Mutating a minibinder against a cyanobacterial acyltransferase

The starting design was a helical minibinder of 67 residues, modelled against an acyltransferase from Cyanophyceae (the target sequence may be just one domain).

Target: MKNRIINLLLPMIFGSRFAEFNITASTKLAFWRIQGGKKCVLKVGDFSTVRAFLSFEKSQSEITIGRQTYIGKCHLITSTRIFVGNNVLISWGVTIVDHDSHSISYSQRTQDIFDWKNGSKNWSNVVCKPIHISDKVWIGFNVIILKGVTIGEGAIVGAGSVVTKDVPAWTIVAGNPAKAIREIPENER

Starting binder: SDDEDEENLDAVAARALAFARENMGGTPPALLVALAILFAPRSPEVGRFFRNFVRDNYPDDYDRFLA

Backbone model:
């Protein structure tokens, strides 16, 4: 695998924004699509391709992506932690977001518009829960994955689905909200 | 497409390094300026990224070479 010359520059470009910025020589990263970053963590393993917009919305938030993983042109939006394992396929148009953006309580969210205009946001009442995408998962295009979801090893998420709950390993889910369609047979694992 | 752009990244980076050494002293800001210039016709999105980074972090080099 060729060493990417451009990867040698990335620590200089991102070093002040990230507490940890770890990629390998074989990583293909659309670094011009990285948004935000204040003491954040980005790790991307060997032989992975990441074309996504990676948005770090809260200080110290983290994205970790394993080896031999392909992430198409989509959005990973973190205020706490998004983990993507090894040998994962994530199609284009996907949205993965680990927080609710605002509180469901009107009295708690009513100040968010004013805080936003002042260049800040109060996160204290926003629910943030880490997302975990296990190894060998395939996420179809235009899928939405919401906060706190774990997608089990080898699971498949049908295109256009909205995942609101954990997905068991080796299970095909689809729909809005996503529901189990069937298990993947042992001989196809 | 994105695949073609990614393969071109290393070729452009190598040309930018050579350009910066030959014409601008080969400093890290010089390399970043060269990347901004060389990516502009090939991948405007990547070219803009480097142009903006130089503008924000190396304003003298931006004014001299990119403004």
């Amino acid at each position: 695998m060729k060493n990417r010359i451009i990867n040698l520059l990335l620590p200089m470009i991102f070093g002040s924004r990230f507490a940890e910025f770890n990629i390998t020589a074989s990583t293909k990263l659309a670094f011009w699509r990285i948004q935000g970053g204040k003491k954040c963590v980005l790790k991307v393993g060997d032989f992975s391709t990441v074309r996504a917009f990676l948005s770090f919305e809260k200080s110290q938030s983290e994205i970790t992506i394993g080896r031999q993983t392909y992430i198409g042109k989509c959005h990973l939006i973190t205020s706490t932690r998004i983990f993507v394992g090894n040998n994962v396929l994530i199609s284009w148009g996907v949205t993965i977001v680990d927080h609710d953006s605002h509180s469901i309580s009107y009295s708690q969210r009513t100040q968010d518009i004013f805080d936003w205009k002042n260049g800040s946001k109060n996160w204290s009442n926003v629910v943030c829960k880490p997302i975990h995408i296990s190894d060998k998962v395939w996420i179809g295009f235009n899928v939405i994955i919401l906060k706190g979801v774990t997608i089990g090893e080898g699971a498949i998420v049908g295109a256009g689905s909205v995942v609101t709950k954990d997905v068991p390993a080796w299970t095909i889910v689809a729909g809005n909200p996503a529901k189990a369609i069937r298990e993947i047979p042992e001989n196809e694992r | 497409s994105d695949d073609e752009d990614e393969e071109n990244l290393d070729a452009v980076a190598a040309r930018a390094l050579a350009f910066a050494r030959e014409n601008m002293g080969g400093t890290p800001p010089a390399l970043l300026v060269a990347l901004a210039i060389l990516f502009a016709p090939r991948s405007p999105e990547v070219g803009r990224f480097f142009r903006n980074f130089v503008r924000d972090n190396y304003p003298d080099d931006y004014d001299r070479f990119l403004a």

Binder helix 1 presented acidic side chains to a basic patch: D2, D3 and E6 paired with target R51, D2 also with target R33, and D10 with target R4. On helix 2, binder P28, L31 and L32 lay against target L9, M12 and I13. On helix 3, binder V46, F49, F50 and F53 together covered target I13, F14, F31 and W32, while binder E45 met target W32 and R33. All structures and binding effects here came from computation, not experiment. Each candidate was made from, and compared with, the best design so far, called the parent.

L31E+V46F was predicted to destabilize the complex severely and gave no reliable pose. Binder L31 had rested on target L9, and binder V46 on target W32. A charge against leucine and a bulky ring in a valine's space could each have been responsible.

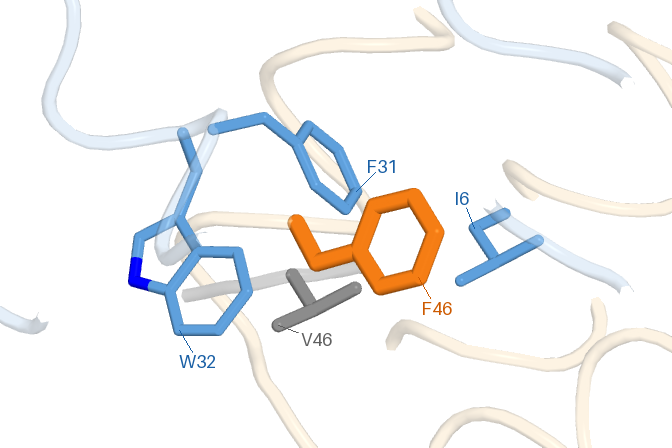
V46F beside target I6, F31 and W32, with the old side chain gray, the new one orange and target residues blue. These views use one predicted model apiece and draw its polar contacts as dashes; the text follows the consensus of the predictions, so the two can differ.

M24Y+P28L+A30G scored above the parent and replaced it. Binder L28 lay against target M12 as the proline had, while positions 24 and 30 made no lasting target contact and binder L32 lost touch with M12. Leucine may suit the flexible, nonpolar methionine better, but the contacts did not clearly explain the gain.

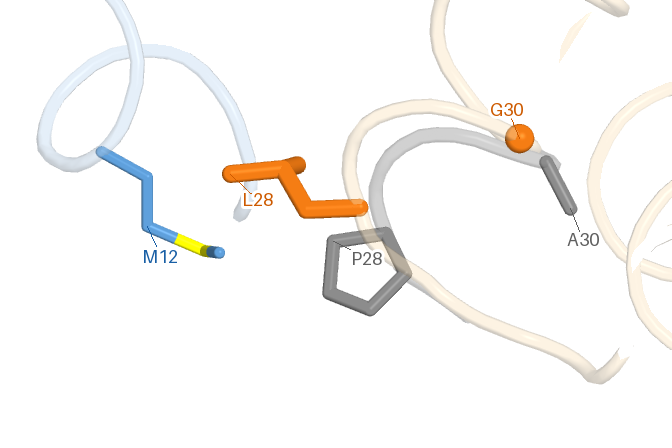
P28L and A30G with target M12.

With L9E+A13L+L32E, computed binding went down sharply and no dependable pose emerged. Binder L9 had leaned on target W32, A13 on target I6, and L32 lightly on target I13. Two carboxylates facing nonpolar groups were probably costly, and the larger residue at 13 may have added crowding.

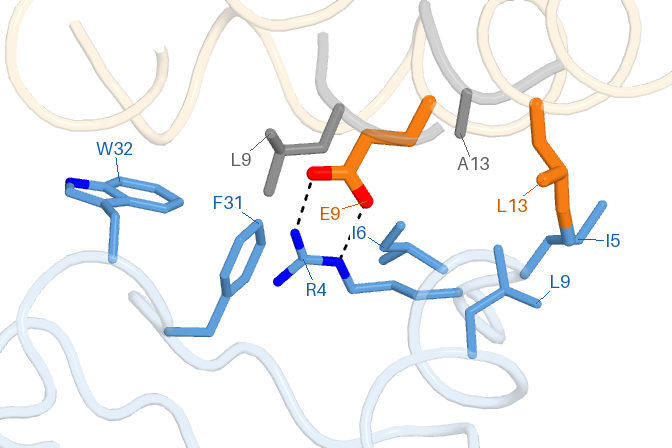
L9E and A13L near target I6, F31 and W32.

L32F+F65Y scored level with the parent, which was retained. Binder F32 packed against target M12 and I13, where leucine had only grazed I13, and position 65 stayed off the interface. The extra contact brought no net benefit in this pairing.

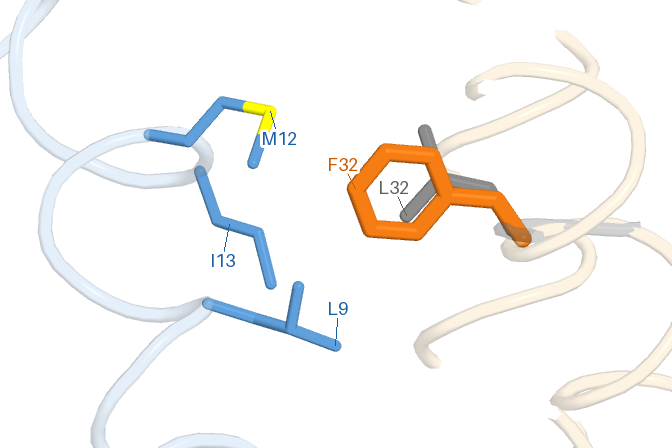
L32F with target L9, M12 and I13.

L9I+R15E+L32F was predicted to stabilize the complex and became the parent. Binder I9 kept the contact with target W32 and added target I6, F32 again reached target M12 and I13, and position 15 had no steady partner. Since L32F had not helped alongside F65Y, the branched isoleucine bridging two nonpolar residues was a plausible contributor, though the charge reversal at 15 could also have mattered.

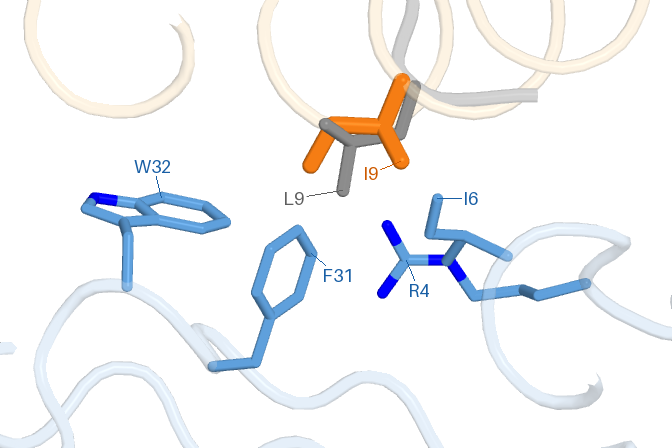
L9I among target R4, I6, F31 and W32.

D2E+F32L was predicted to be tolerated, without displacing the parent. The longer acid at binder position 2 preserved the salt bridge to target R51. Binder L32 gave up target M12 and only brushed target L9 and I13, again suggesting that a ring there was optional.

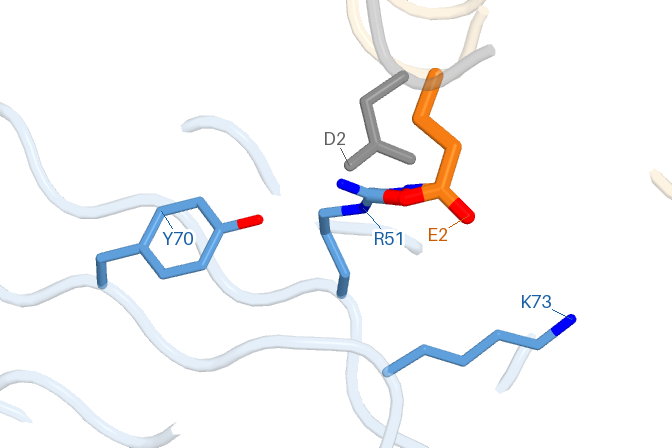
D2E near target R51, Y70 and K73.

E6G+L17I+F49Q scored far below the parent. Binder G6 lost the glutamate's salt bridge to target K28, and I17 just skimmed target K2. Binder F49 had spanned target I13, F14, F31 and W32; of these, glutamine kept only I13, hydrogen bonding to its backbone and also to target R17. The binder shifted, and its E45 parted from target R33. The new polar bonds apparently could not repay the lost aromatic packing and charge pairing, and glycine may also have loosened helix 1.

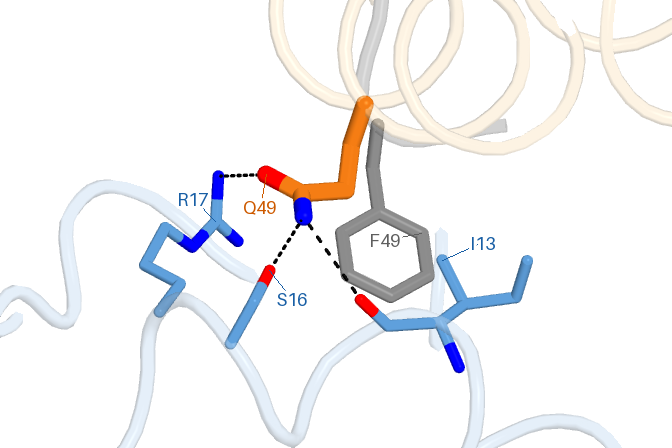
F49Q with target I13, S16 and R17, the old binder laid onto the new pose.

D2E+F32Y+F50L was predicted to be highly damaging, leaving no trustworthy pose. D2E had already appeared in a neutral candidate, so suspicion fell on the other mutations. Tyrosine brought a hydroxyl to the binder position facing target M12 and I13, and leucine removed the ring that binder F50 had laid against target I13 and F31.

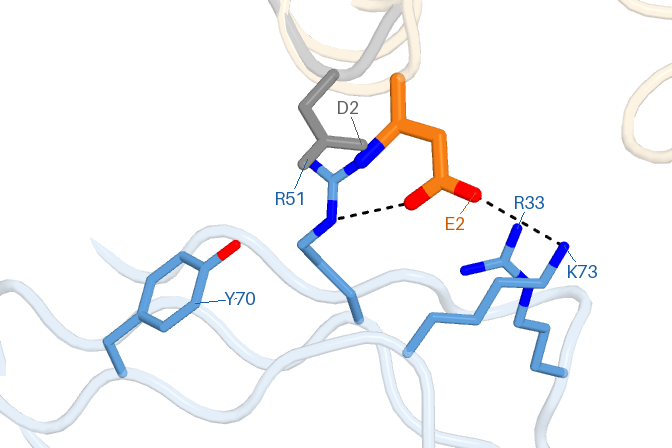
D2E near target R33, R51, Y70 and K73.

E6D+N8D left computed binding essentially unchanged, and the parent stood. Binder D6 still touched target K28, but its salt bridge moved from K28 to target R51. Position 8 had no steady contact either way. With several basic groups nearby, a shorter acid could apparently find another partner.

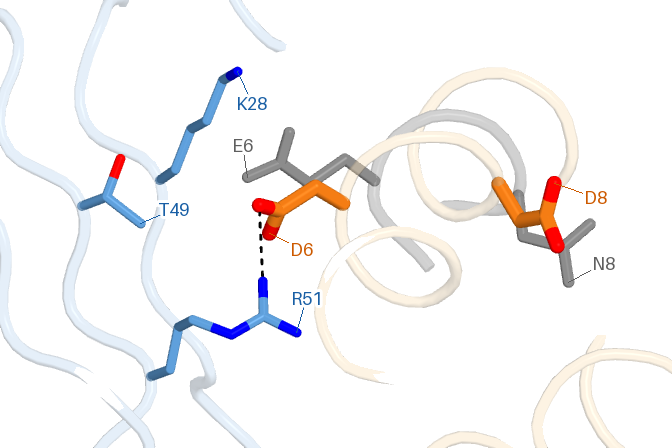
E6D and N8D with target K28, T49 and R51.

I9W+F49V was predicted to destabilize the complex strongly. Binder W9 held target W32 but lost I6, and binder V49 kept target I13, F31 and W32 but no longer reached F14. Elsewhere, binder D3 gained a salt bridge to target R33 as E45 lost one, binder F39 met target I6, and packing lapsed between binder D2 and target R51 and between binder L31 and target L9. Both replacements were hydrophobic, so size and shape seemed to matter too.

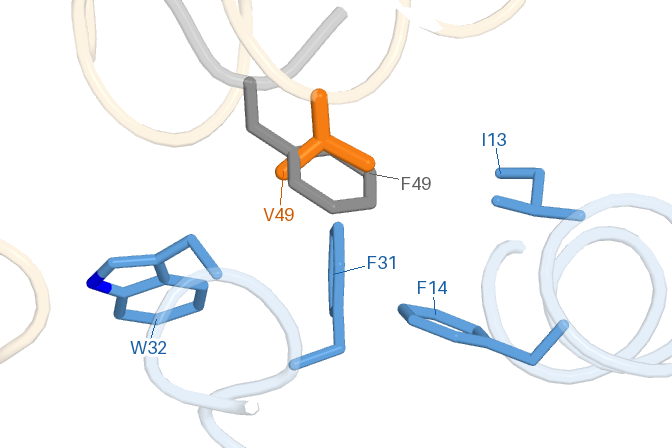
F49V with target I13, F14, F31 and W32.

I9Y+E45N+V46D scored far below the parent, with no credible pose. Binder I9 and V46 had both packed against target W32, with V46 also on target F31, and aspartate at 46 would have put a charge against those rings. Tyrosine may have been too large for position 9, and asparagine could not retain binder E45's salt bridge to target R33.

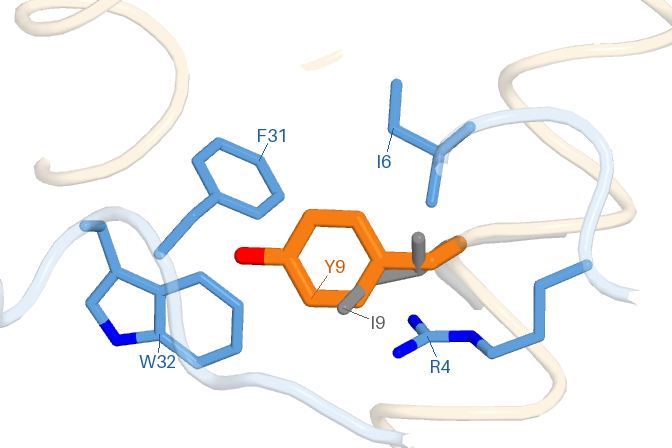
I9Y near target R4, I6, F31 and W32.

For D10I+A14T+F49Y, computed binding fell steeply and the pose was unresolved. Isoleucine removed the charge that binder D10 had paired with target R4, threonine added bulk where binder A14 had grazed target I5, and tyrosine brought a hydroxyl into binder F49's nonpolar site. Any of these could have contributed.

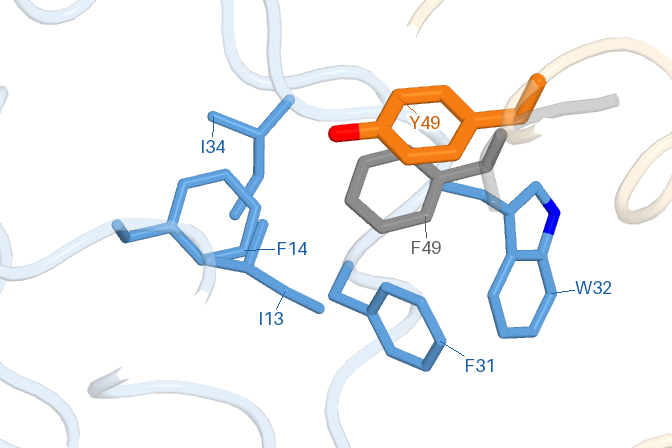
F49Y among target I13, F14, F31, W32 and I34.

D2A+F32L+E45D was predicted to be tolerated, and the parent was kept. Binder A2 traded the salt bridge for a backbone hydrogen bond to target R51, and L32 made no steady contact. Binder D45 lost the glutamate's bonds to target W32 and R33, keeping only a faint touch on W32. Shedding all this at no clear cost suggested that these salt bridges were not essential.

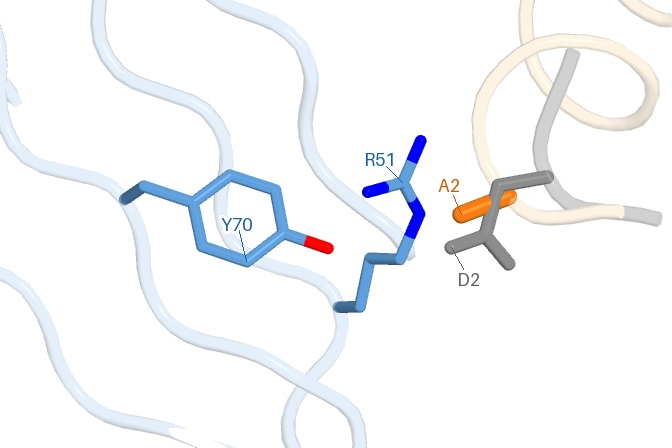
D2A beside target R51 and Y70.

I9P+V46L+F50H was predicted to be very damaging and produced no convincing pose. Proline probably disturbed binder helix 1 where I9 had met target I6 and W32. Leucine changed the shape of binder position 46 against target F31 and W32, and histidine put a polar ring where binder F50 had covered target I13 and F31.

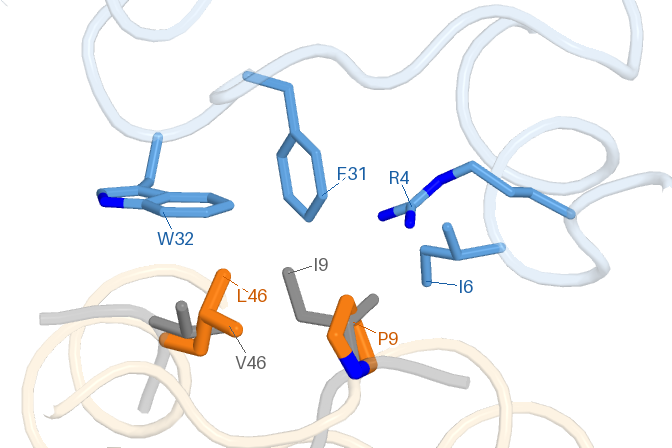
I9P and V46L near target I6, F31 and W32.

F32W+I37E was predicted to be advantageous and became the parent. Binder W32 kept target M12 and I13 and extended to target L9, so the broader ring plausibly covered more of this nonpolar helix face. Position 37 had no steady target contact, but an indirect contribution from the new glutamate could not be excluded.

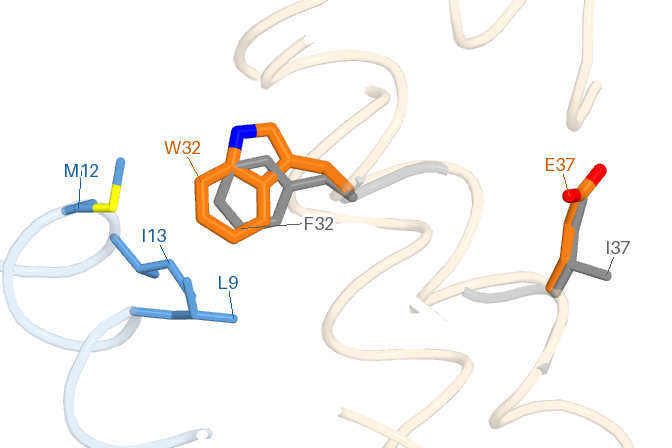
F32W and I37E with target L9, M12 and I13.

E22K+W32F+V46I scored about even with the parent and was not adopted. Binder F32 lost target L9, binder I46 packed on target F31 and W32 as valine had, and position 22 stayed clear of the target. Either tryptophan's advantage was small or the other mutations offset its loss. Isoleucine, branched next to the backbone like valine, appeared to fit position 46.

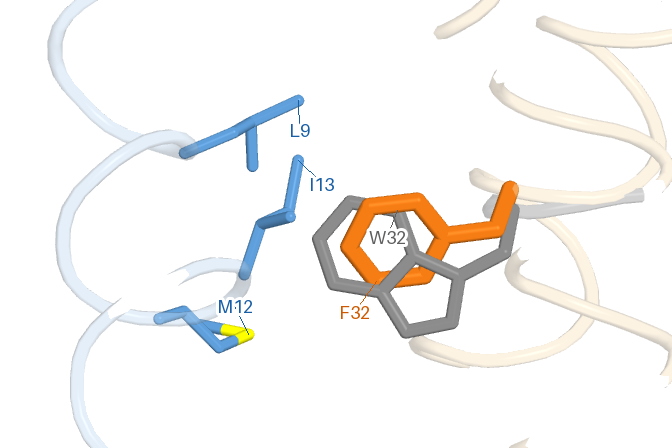
W32F with target L9, M12 and I13.

With A18E+N23H+L38V, computed binding held steady, so the parent stayed. None of these binder positions had a lasting target contact before or after. Binder D10 regained a salt bridge to target R4 without evident benefit.

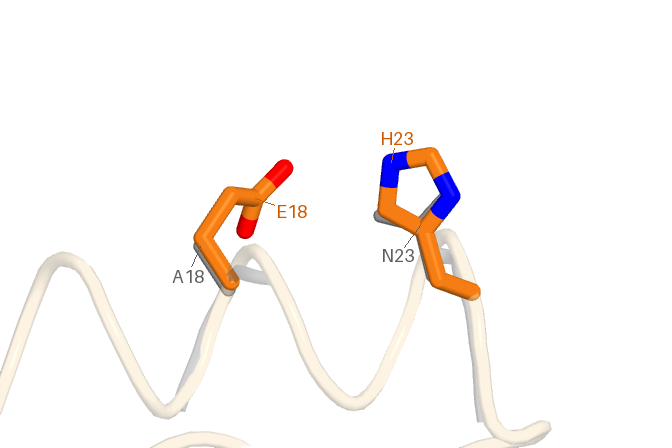
A18E and N23H, with no target residue close enough to be drawn.

The best design overall carried L9I+R15E+M24Y+P28L+A30G+L32W+I37E. It scored far above the starting design, with a confidently predicted interface.

Final binder: SDDEDEENIDAVAAEALAFARENYGGTLPGLWVALAELFAPRSPEVGRFFRNFVRDNYPDDYDRFLA

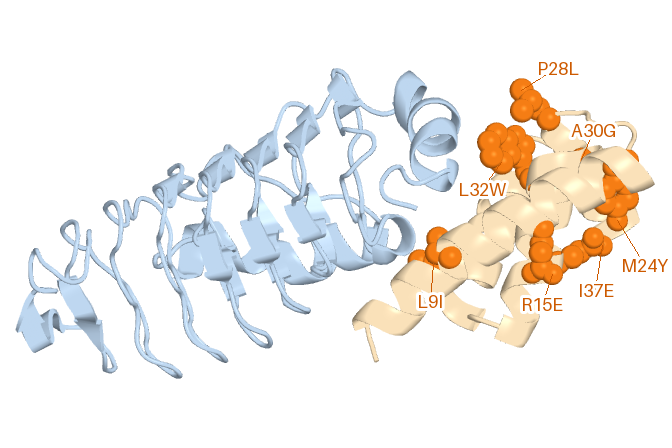
The final complex, target pale blue and binder pale orange, with side chains that differ from the start as orange spheres.

Mutations always came in groups, so the lessons about single positions are inferences. The predictions chiefly favored close nonpolar packing on target I6, L9, M12, I13, F14, F31 and W32. On binder helix 3, that meant phenylalanines at 49 and 50, valine or isoleucine at 46, and F53, which was never varied, against target I13. On binder helix 1, it meant isoleucine at 9 and a small alanine at 13. On binder helix 2, leucines at 28 and 31 and tryptophan at 32 covered the target's L9, M12 and I13, although position 32 also accepted phenylalanine or leucine.

The charged rim was more forgiving in the predictions. Acids at binder positions 2, 3 and 6 faced target R51, but position 2 accepted alanine, and 6 and 45 accepted aspartate. Binder D10, which ended against target R4 and hydrogen bonded to the backbone of target I5 and I6, looked worth keeping. The changes to avoid were those seen in the steep predicted losses: charged or polar groups in the nonpolar patch, aromatic bulk at binder position 9 or 46, proline within helix 1, and replacement of binder F49 or F50.